# Interface replacements in an antibody Fv modelled against an M23 peptidase domain protein

The starting design was an antibody Fv that sat across loops and neighbouring strands of its target, a peptidase M23 domain-containing protein. All structures were computed, and every effect on binding was judged from a prediction of the interface rather than measured.

Target sequence: MTATISLEYPFTGRWIAHNSPADRVPSHRTELFATALAIDFLPVDARGRTAPVTLGSLVRPEPPERFTGFGRAVLAPADGVVVAVSGAAFDHPAYRGLPSIRYAATQRNRISSGWKALAGNHVLIDCGGPGGGAIVALCHLRHGSIEVEIGQQLRSGERIGRCGNTGNSTEPHVHIQAMDGPDPRTARPVPMTFKGSLPHNREIVDCR

Starting design: VH: EVTLKESGPALVKPTQTLTLTCTFSGFSFTGIIIYIGWIRQPPGKALEWLANIRIDDEKDYNPSLKNRLTISKDTSKNQVVLTMTNMDPVDTATYYCARLSFPRESVWGQGTMVTVSS VL: DIQMTQSPSSLSASVGDRVTITCLASEDIFVFLAWYQQKPGKAPKLLIYALSILSSGVPSRFSGSGSGTDYTLTISSLQPEDFATYYCQQLFSFPWTFGGGTKVEIK

Modelled complex:
């Protein structure tokens, strides 16, 4: 029996799916840290852009504040209980164009630092009832933005924090993964659906 | 009411294979973070986790014993079976079956004593 | 593997005493800690799960607390039925490991 967790989208507004397991498994090109079925969502403007493109954006790191979705609310994707919070990491510049190549070249160093460093600021939620469920991680949250604490009961749609650019992230986005336990080093990934489906890469989800 | 009951031989000779059965009732074995597992305790010593199984047949074994352990289930009979090969007198212990469902309350069986002697 | 170091290994106390038992985890285990009581010849009895939640039927004199790597079971006023061995267990990461136990004996 393959267990799948049914979620709501952890946001409102327009977001684009990247690294979707609908198109590739492992979705993030690795099975490390229970990420094989994870998905990324990047907040976008009406034209589907994460930020205006300039000549500078092609050759320099950019402040995360220039991104449309930096600071957008991140919401509980299901009813659940907060079981872990990590919020001390700082947001770093975004890396598009040539800077993203240098950021990618240092990926192995960041992986060797462990899952907490890769996830940046994050919240783990136990999204199961008495019959079980999954532990859901929401990652890359903005420094100082987490509004929940360990032990807090959440309802779907309740605000958790805000989209940031902490940890292993090239530009502001939310990484979400579901797991069969709370430690990504030893847990197995759990398939997710959002409103009964799973978006493909580059699919824009507009949640109201 | 949730119950788990261990059954199997009370005496095993060295080198023989131990087979223990856990029969359970009173809960749905359908969640992916619900495990039925085995824990043992040698006389006068600490508890030692052995193995877990969940409904989708994912299994976890104590790394120090993984070559000797096999866990399986028969959901039609509400049973979980542990097999441990090459028994030795140091494996003399009480063997417990438990439903483990973190962060939720766990439920344990009463245990069955297994003595390994020549 | 996450190691759980439990202290003391034994203690003597009188009825009415406040008793504190400590578990140290080799890394952060958040709320993924349980406490058990075990009397001779009996199965372990779950006292506390999810760090601080009392199991059904457990008296309120038992409490659990802690964060990071340091965890504590407290018995606020020891009763005659509380003389037993106590174990902690982490359920954060496989393999799920137990502390070595603390035997509480009558003084």
């Amino acid at each position: 029996m393959t267990a799948t967790i049914s979620l709501e989208y952890p946001f409102t507004g327009r977001w684009i799916a990247h690294n979707s397991p609908a198109d590739r498994v492992p979705s993030h090109r690795t099975e490390l840290f229970a990420t094989a079925l994870a998905i990324d969502f990047l907040p976008v403007d009406a034209r589907g852009r994460t930020a205006p493109v300039t000549l500078g954006s092609l050759v320099r790191p950019e402040p995360p504040e220039r991104f449309t979705g930096f600071g957008r609310a991140v919401l509980a994707p299901a009813d659940g209980v907060v079981v872990a919070v990590s919020g001390a990491a700082f947001d770093h510049p975004a890396y598009r164009g040539l800077p993203s190549i240098r950021y990618a070249a240092t990926q192995r160093n960041r992986i060797s630092s462990g899952w907490k460093a890769l996830a940046g600021n994050h919240v783990l939620i136990d999204c199961g009832g008495p019959g079980g469920g999954a532990i859901v991680a929401l990652c890359h949250l903005r420094h100082g933005s987490i509004e929940v604490e360990i032990g807090q009961q959440l309802r779907s749609g309740e605000r958790i924090g805000r989209c940031g650019n902490t940890g292993n992230s090239t530009e502001p986005h939310v990484h979400i993964q579901a797991m069969d336990g709370p430690d990504p080093r030893t847990a197995r990934p759990v398939p997710m659906t959002f409103k009964g489906s799973l978006p493909h890469n580059r699919e824009i989800v507009d949640c109201r | 009411e949730v119950t788990l009951k261990e059954s199997g031989p009370a005496l095993v000779k060295p080198t023989q294979t131990l087979t223990l059965t856990c029969t359970f009732s009173g809960f749905s074995f359908t969640g992916i973070i619900i495990y039925i597992g085995w824990i043992r305790q040698p006389p006068g010593k600490a508890l030692e986790w052995l193995a877990n199984i969940r409904i989708d047949d994912e299994k976890d074994y104590n790394p120090s014993l993984k070559n000797r352990l096999t866990i399986s289930k028969d959901t039609s009979k509400n049973q979980v079976v542990l097999t441990m090969t090459n028994m030795d007198p140091v494996d003399t212990a009480t063997y417990y079956c438990a439903r483990l469902s973190f962060p939720r309350e766990s439920v344990w069986g009463q245990g069955t004593m297994v003595t390994v002697s020549s | 593997d996450i190691q759980m170091t439990q202290s003391p290994s034994s203690l003597s106390a009188s009825v009415g005493d406040r008793v504190t038992i400590t578990c140290l985890a080799s890394e952060d285990i958040f709320v993924f800690l349980a406490w058990y009581q075990q009397k001779p010849g009996k199965a372990p009895k779950l006292l506390i799960y999810a760090l601080s939640i009392l199991s059904s039927g457990v008296p309120s004199r038992f409490s659990g607390s802690g964060s990071g790597t340091d965890y504590t079971l407290t018995i606020s006023s020891l009763q005659p039925e509380d003389f037993a061995t106590y174990y902690c267990q982490q359920l954060f990461s496989f393999p799920w490991t137990f502390g070595g136990g603390t035997k509480v004996e009558i003084k």

Binder residues are marked HC (heavy chain) or LC (light chain), and unmarked residues belong to the target. Numbering is sequential along each chain.

HC Ile32, HC Ile33 and HC Ile34 lay against Ala3, Val190, Asp180 and the Gly131–Gly133 loop, while light-chain hydrophobic residues covered Val83 and Pro182. Salt bridges joined HC Arg54 to Asp180, HC Arg104 to Asp126, LC Glu27 to Arg185, and both HC Glu58 and HC Asp60 to Arg188. Each mutant was built on and compared with the current lead, initially this design.

## HC E58A

HC Glu58, in CDR-H2, lay against Arg188 and paired with its charge. Replacement by alanine was predicted to boost binding, and the mutant became the current lead. Alanine still touched Arg188, and HC Phe102 gained contact with Gly181 and Pro182. The salt bridge may have been dispensable because HC Asp60 offered Arg188 another partner.

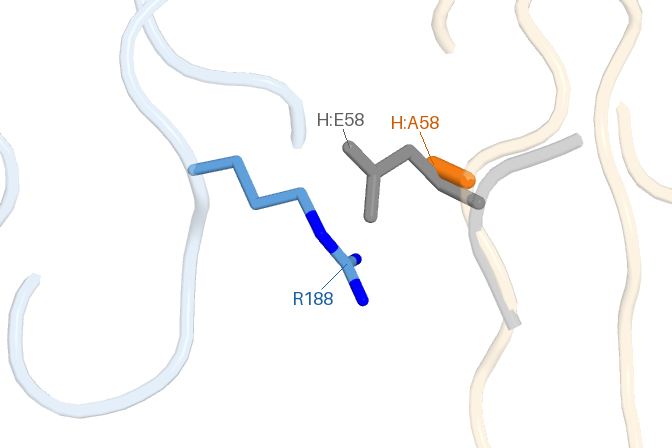
HC E58A beside Arg188, with the old side chain gray, the new one orange and the target residue blue. Dashes in these pictures mark polar contacts in a single prediction; the text goes by what most predictions agree on, which may be fewer bonds.

## HC I55V and HC R104S

HC Ile55 had no consistent target contact, whereas HC Arg104, in CDR-H3, paired with Asp126 and hydrogen-bonded to the Gly128 backbone. The double mutant scored far below the current lead. Neither new residue engaged the target, and CDR-H1 lost contacts with Ala3 and Asp180. Losing the arginine was the likelier cause, although it was not isolated.

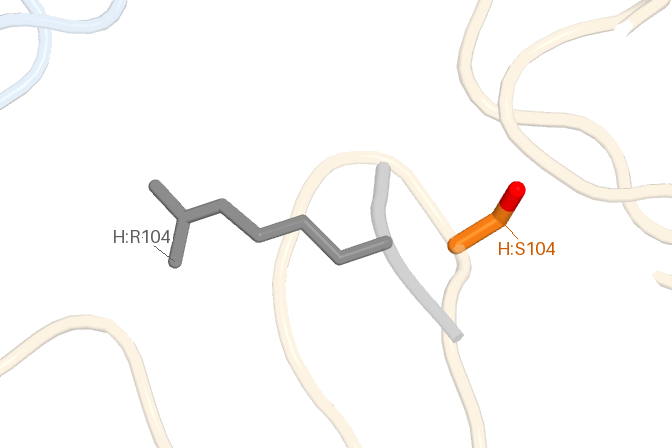
HC R104S, with the old binder laid onto the new pose and no target residue near enough to draw.

## LC E27H

Histidine replaced LC Glu27, the CDR-L1 partner of Arg185. Predicted binding was much weaker, and the replacement was dropped. The binder could not be placed reliably, possibly because a mostly neutral histidine cannot supply the charge that Arg185 pairs with.

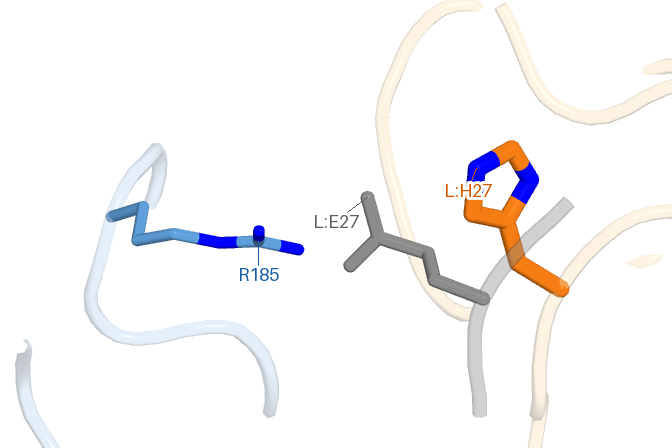
LC E27H, shown with Arg185.

## HC R54N and LC L91S

HC Arg54 formed a salt bridge with Asp180, while LC Leu91 only grazed Pro182. Replacing both left predicted binding about the same, and the current lead stood. Asparagine scarcely reached Asp180, and serine remained marginal at Pro182. LC Val31 regained a contact with Ile150, while HC Phe102 lost Gly181 and Pro182. This salt bridge appeared dispensable, unless the other changes compensated.

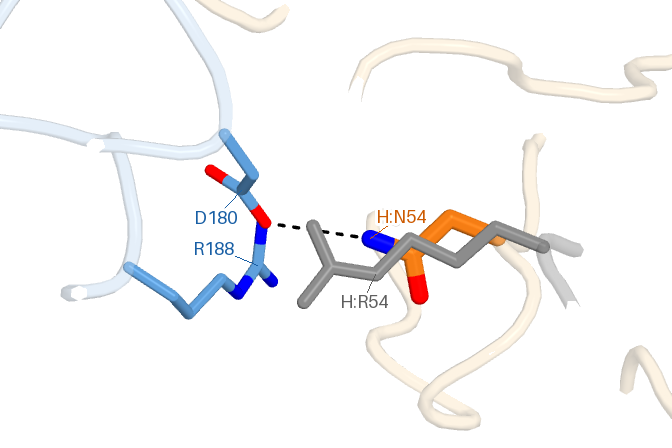
HC R54N, shown with Asp180 and Arg188.

## LC E27A

LC Glu27, paired with Arg185, was next shortened to alanine. The calculation strongly disfavored this mutant, which was set aside. Again no reliable pose emerged. Since a small side chain fared like histidine, lost charge seemed a better explanation than crowding.

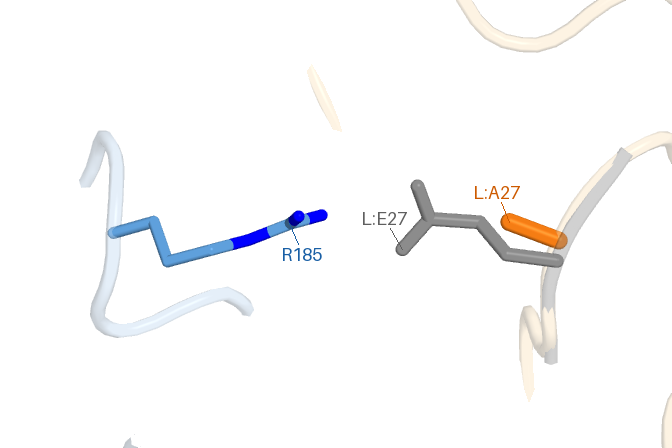
LC E27A, shown with Arg185.

## HC I32F

HC Ile32, in CDR-H1, touched Ala3, Gly133, Asp180 and Val190. The phenylalanine mutant scored about level with the current lead and was not adopted. Its ring kept Ala3 and Val190 but traded the others for Thr4 and Pro191, apparently an even exchange.

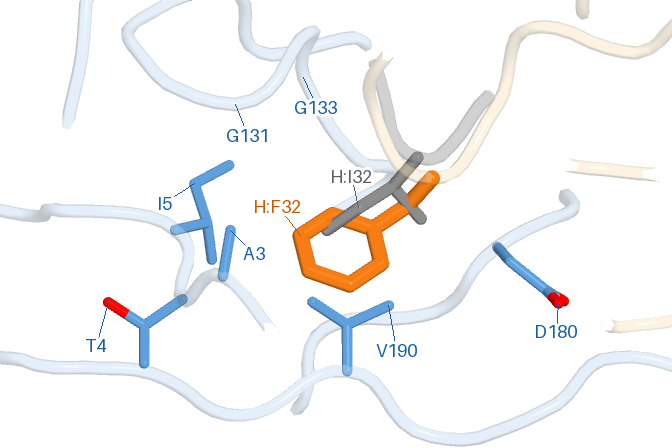
HC I32F among Ala3, Thr4, Gly133, Asp180 and Val190.

## HC R104S and LC F92K

Serine replaced HC Arg104, the partner of Asp126 and Gly128, and lysine replaced LC Phe92, which rested on Pro182 and Asp183. The pair was predicted to destabilize the complex greatly and was discarded. No dependable pose was obtained; the lost salt bridge, the lost aromatic packing or both could have been responsible.

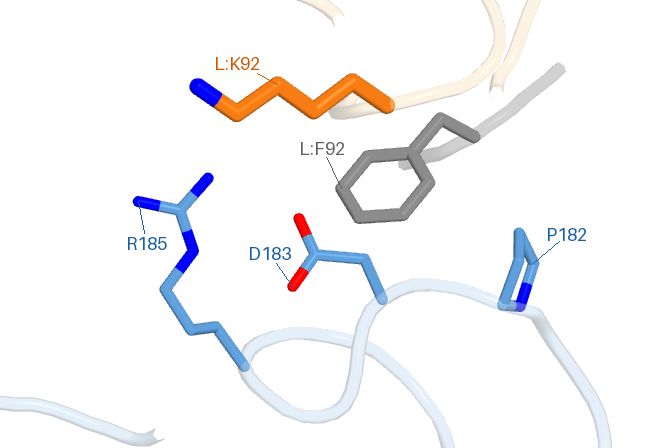
LC F92K, shown with Pro182, Asp183 and Arg185.

## HC Y35K

HC Tyr35, in CDR-H1, hydrogen-bonded to Asp180. With lysine there, predicted binding was stronger, and this mutant became the current lead. Lysine lay against Asp180 and formed a salt bridge, while LC Phe94 gained packing and a backbone hydrogen bond with Thr186. A positive charge probably suited Asp180 better than a hydroxyl, particularly with HC Asp60 now nearby.

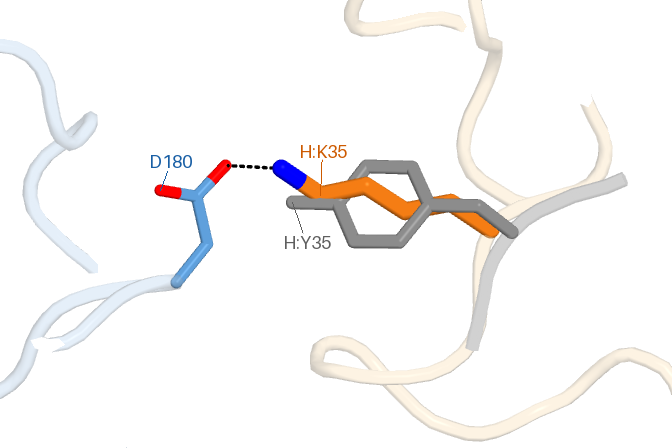
HC Y35K, shown with Asp180.

## LC E27D

Aspartate replaced LC Glu27 opposite Arg185, keeping the charge on a shorter side chain. This was predicted to diminish binding, so glutamate stayed. The salt bridge survived, and the penalty was smaller than with histidine or alanine, suggesting that charge mattered most but reach also counted.

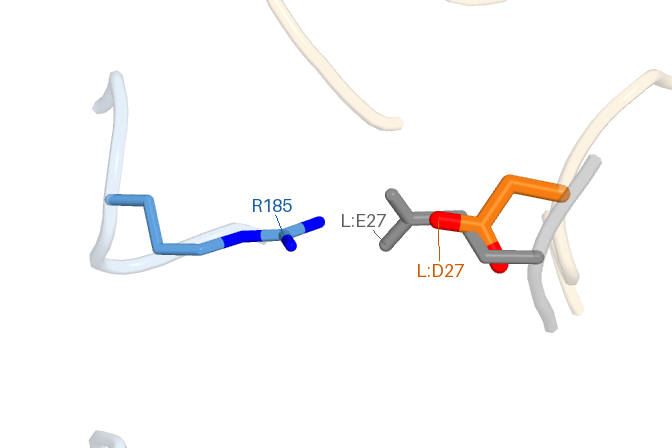
LC E27D, shown with Arg185.

## HC I33L

HC Ile33 lay across Gly133, Ala134 and Ile135. Leucine made no appreciable difference to predicted binding and was not kept. It preserved those contacts and reached Asp180, whose backbone also gained a hydrogen bond from HC Lys35. The site seemed to accept either branching pattern.

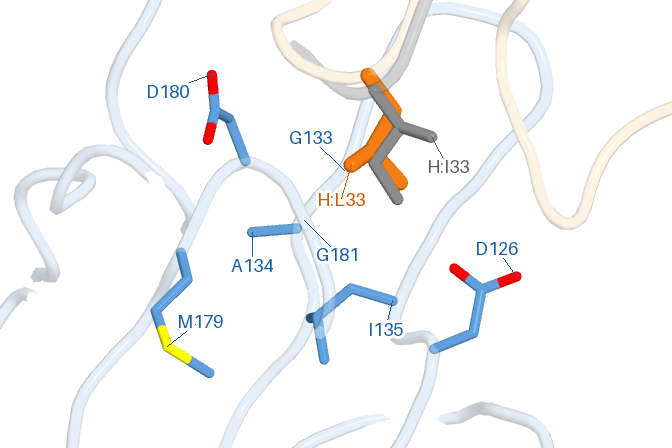
HC I33L among Gly133, Ala134, Ile135 and Asp180.

## HC K35L and HC R104S

HC Lys35 and HC Arg104 formed salt bridges with Asp180 and Asp126, respectively. With leucine and serine in their places, the mutant scored far below the current lead and was abandoned. Its pose was uncertain, plausibly because both aspartates lost a partner. Every mutant containing HC R104S had fared very poorly, but none carried it alone.

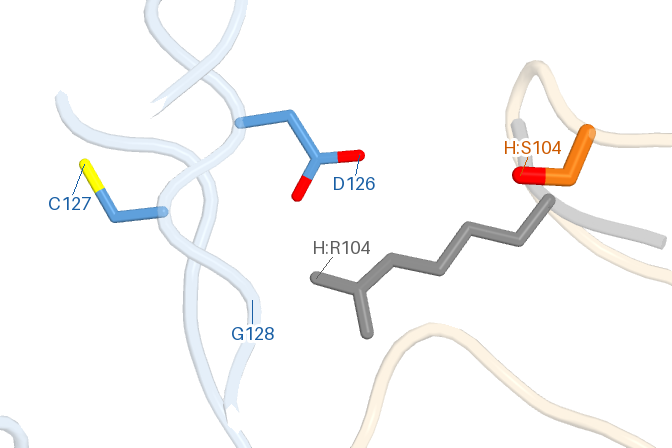
HC R104S, shown with Asp126, Cys127 and Gly128.

## HC I32L

In the current lead, HC Ile32 touched Ala3, Asp180 and Val190. The calculation was essentially indifferent to leucine, so isoleucine remained. Leucine kept Ala3 and Val190, and HC Arg54 gained contact with Arg188. This patch apparently tolerated several hydrophobic shapes.

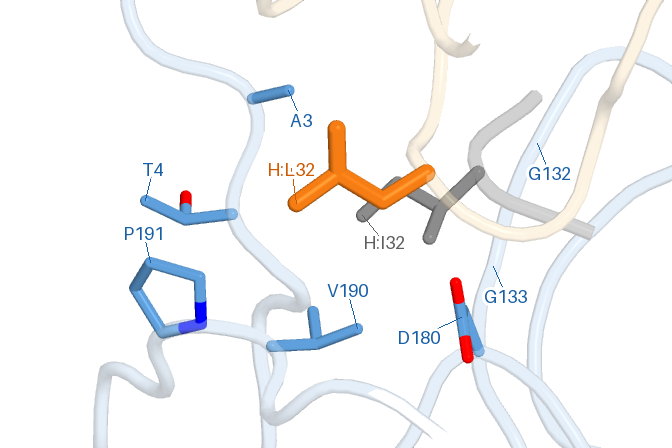
HC I32L, shown with Ala3, Asp180 and Val190.

## HC I32F and LC V31I

Phenylalanine replaced HC Ile32 against Ala3, Asp180 and Val190, while isoleucine replaced LC Val31 against Val83. Together they were predicted to stabilize the complex, and both entered the current lead. HC Phe32 covered Ala3, Thr4, Val190 and Pro191 and made a backbone hydrogen bond with Gly133. LC Ile31 stayed on Val83, and HC Lys35 gained a hydrogen bond to the Asp180 backbone. Fuller packing may have helped, but HC I32F alone had been neutral in an earlier background, and neither replacement could be credited separately.

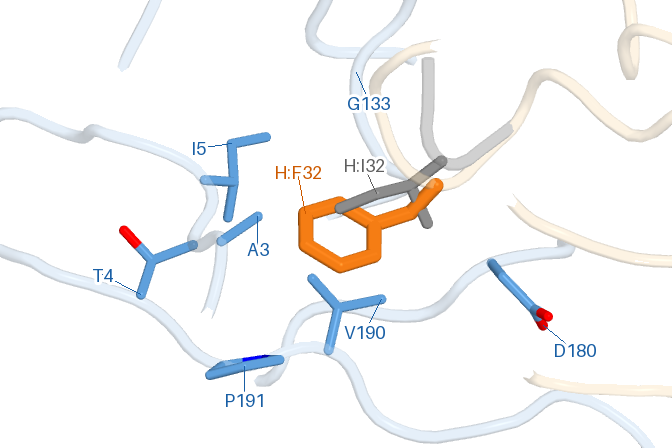
HC I32F among Ala3, Thr4, Gly133, Val190 and Pro191.

## HC K35Y

HC Lys35, which engaged both the charge and the backbone of Asp180, was returned to tyrosine. Predicted binding was weaker, and lysine was retained. Tyrosine hydrogen-bonded to the side chain and backbone of Asp180, but the salt bridge disappeared, as did the contacts of LC Phe94 with Thr186. This reversal supported a preference for positive charge here.

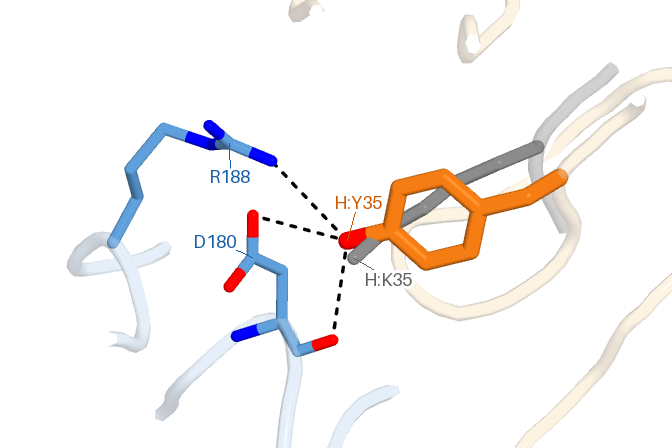
HC K35Y, shown with Asp180 and Arg188.

## LC F32L

LC Phe32, in CDR-L1, spanned Val83 and Pro182. Leucine was predicted to diminish binding sharply and was rejected. It touched only Pro182, suggesting that the broader ring was needed to cover both the strand and the loop.

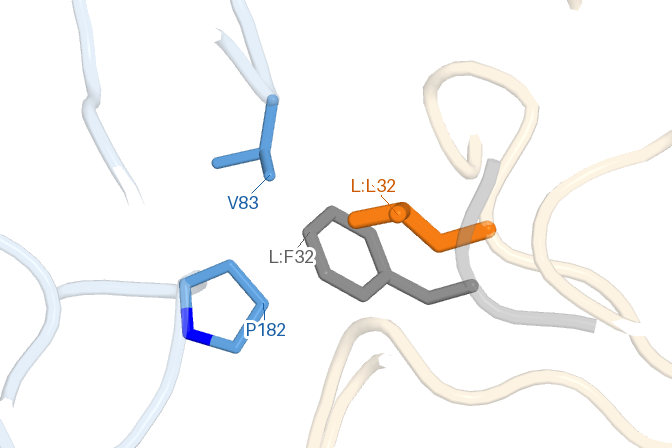
LC F32L, shown with Val83 and Pro182.

## HC F102I and LC F30G

At this stage HC Phe102, in CDR-H3, only brushed Ile135, and LC Phe30 had no persistent contact. The double mutant scored above the current lead and succeeded it. HC Ile102 settled against Pro182, LC Gly30 made no lasting contact, and HC Lys35 lost its hydrogen bond to the Asp180 backbone. Either the new packing or greater backbone freedom in CDR-L1 might explain the gain.

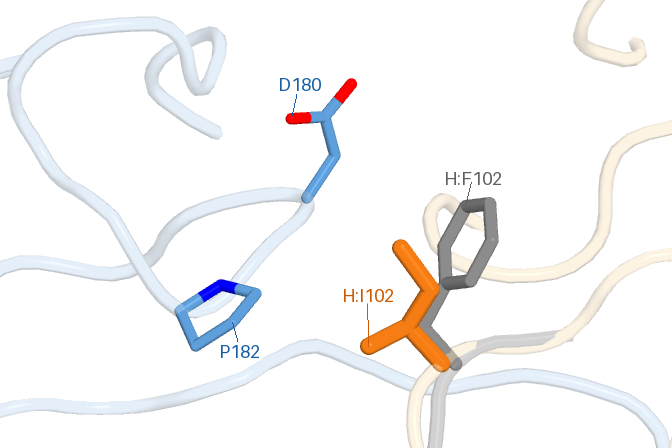
HC F102I, shown with Asp180 and Pro182.

## HC I34F and LC S93D

HC Ile34 rested on Gly131, while LC Ser93, in CDR-L3, hydrogen-bonded to Asp183 and Thr186. The calculation strongly disfavored the paired replacements, and neither was kept. LC Asp93 lost both hydrogen bonds and hardly reached Thr186. HC Phe34 touched Gly131 and Gly132, neighbouring backbone bonds rearranged, and HC Pro103 lost contact with Asp126. Repulsion from Asp183, displacement by the larger ring or both could account for the result.

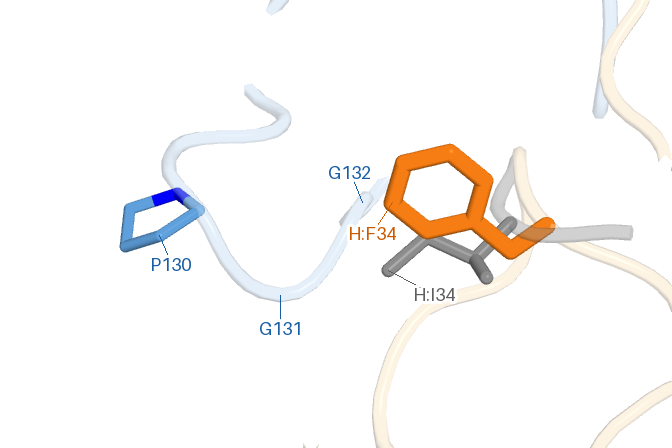
HC I34F, shown with Pro130, Gly131 and Gly132.

## The final design and the target's preferences

The best design overall carried HC I32F, Y35K, E58A and F102I with LC F30G and V31I. It scored far above the starting design, and its interface was predicted with confidence.

Final design: VH: EVTLKESGPALVKPTQTLTLTCTFSGFSFTGFIIKIGWIRQPPGKALEWLANIRIDDAKDYNPSLKNRLTISKDTSKNQVVLTMTNMDPVDTATYYCARLSIPRESVWGQGTMVTVSS VL: DIQMTQSPSSLSASVGDRVTITCLASEDIGIFLAWYQQKPGKAPKLLIYALSILSSGVPSRFSGSGSGTDYTLTISSLQPEDFATYYCQQLFSFPWTFGGGTKVEIK

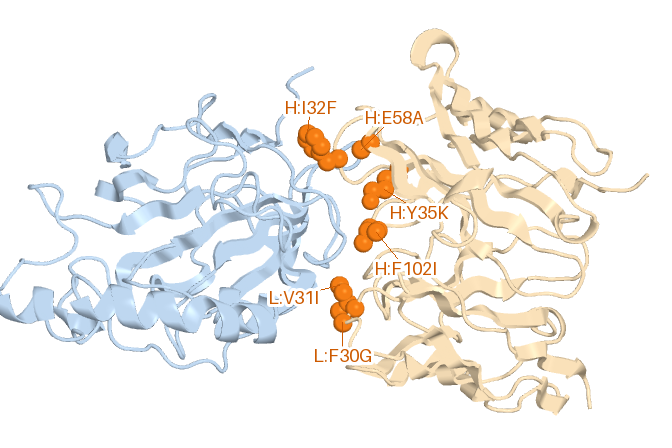
The final complex, with the target pale blue, the binder pale orange and side chains that differ from the start as orange spheres.

The predictions favored complementary charges at particular sites: lysine at HC 35 for Asp180, glutamate at LC 27 for Arg185 and, judging from paired replacements, arginine at HC 104 for Asp126. Not every salt bridge was needed. Alanine was preferred at HC 58, with HC Asp60 still pairing with Arg188, and HC Arg54 appeared replaceable.

Among the nonpolar positions, the calculation favored an aromatic ring at LC 32 across Val83 and Pro182, whereas HC 32 and HC 33 accepted each hydrophobic residue tried. Phenylalanine at HC 32 with isoleucine at LC 31 was favored as a pair, as was isoleucine at HC 102 with glycine at LC 30.

The predictions argued against neutralizing or shortening LC Glu27 and against reducing LC Phe32 to leucine. Less directly, they also argued against putting charge in place of LC Phe92 or the hydrogen-bonding LC Ser93 near Asp183, or adding bulk at HC 34 beside the glycine-rich loop.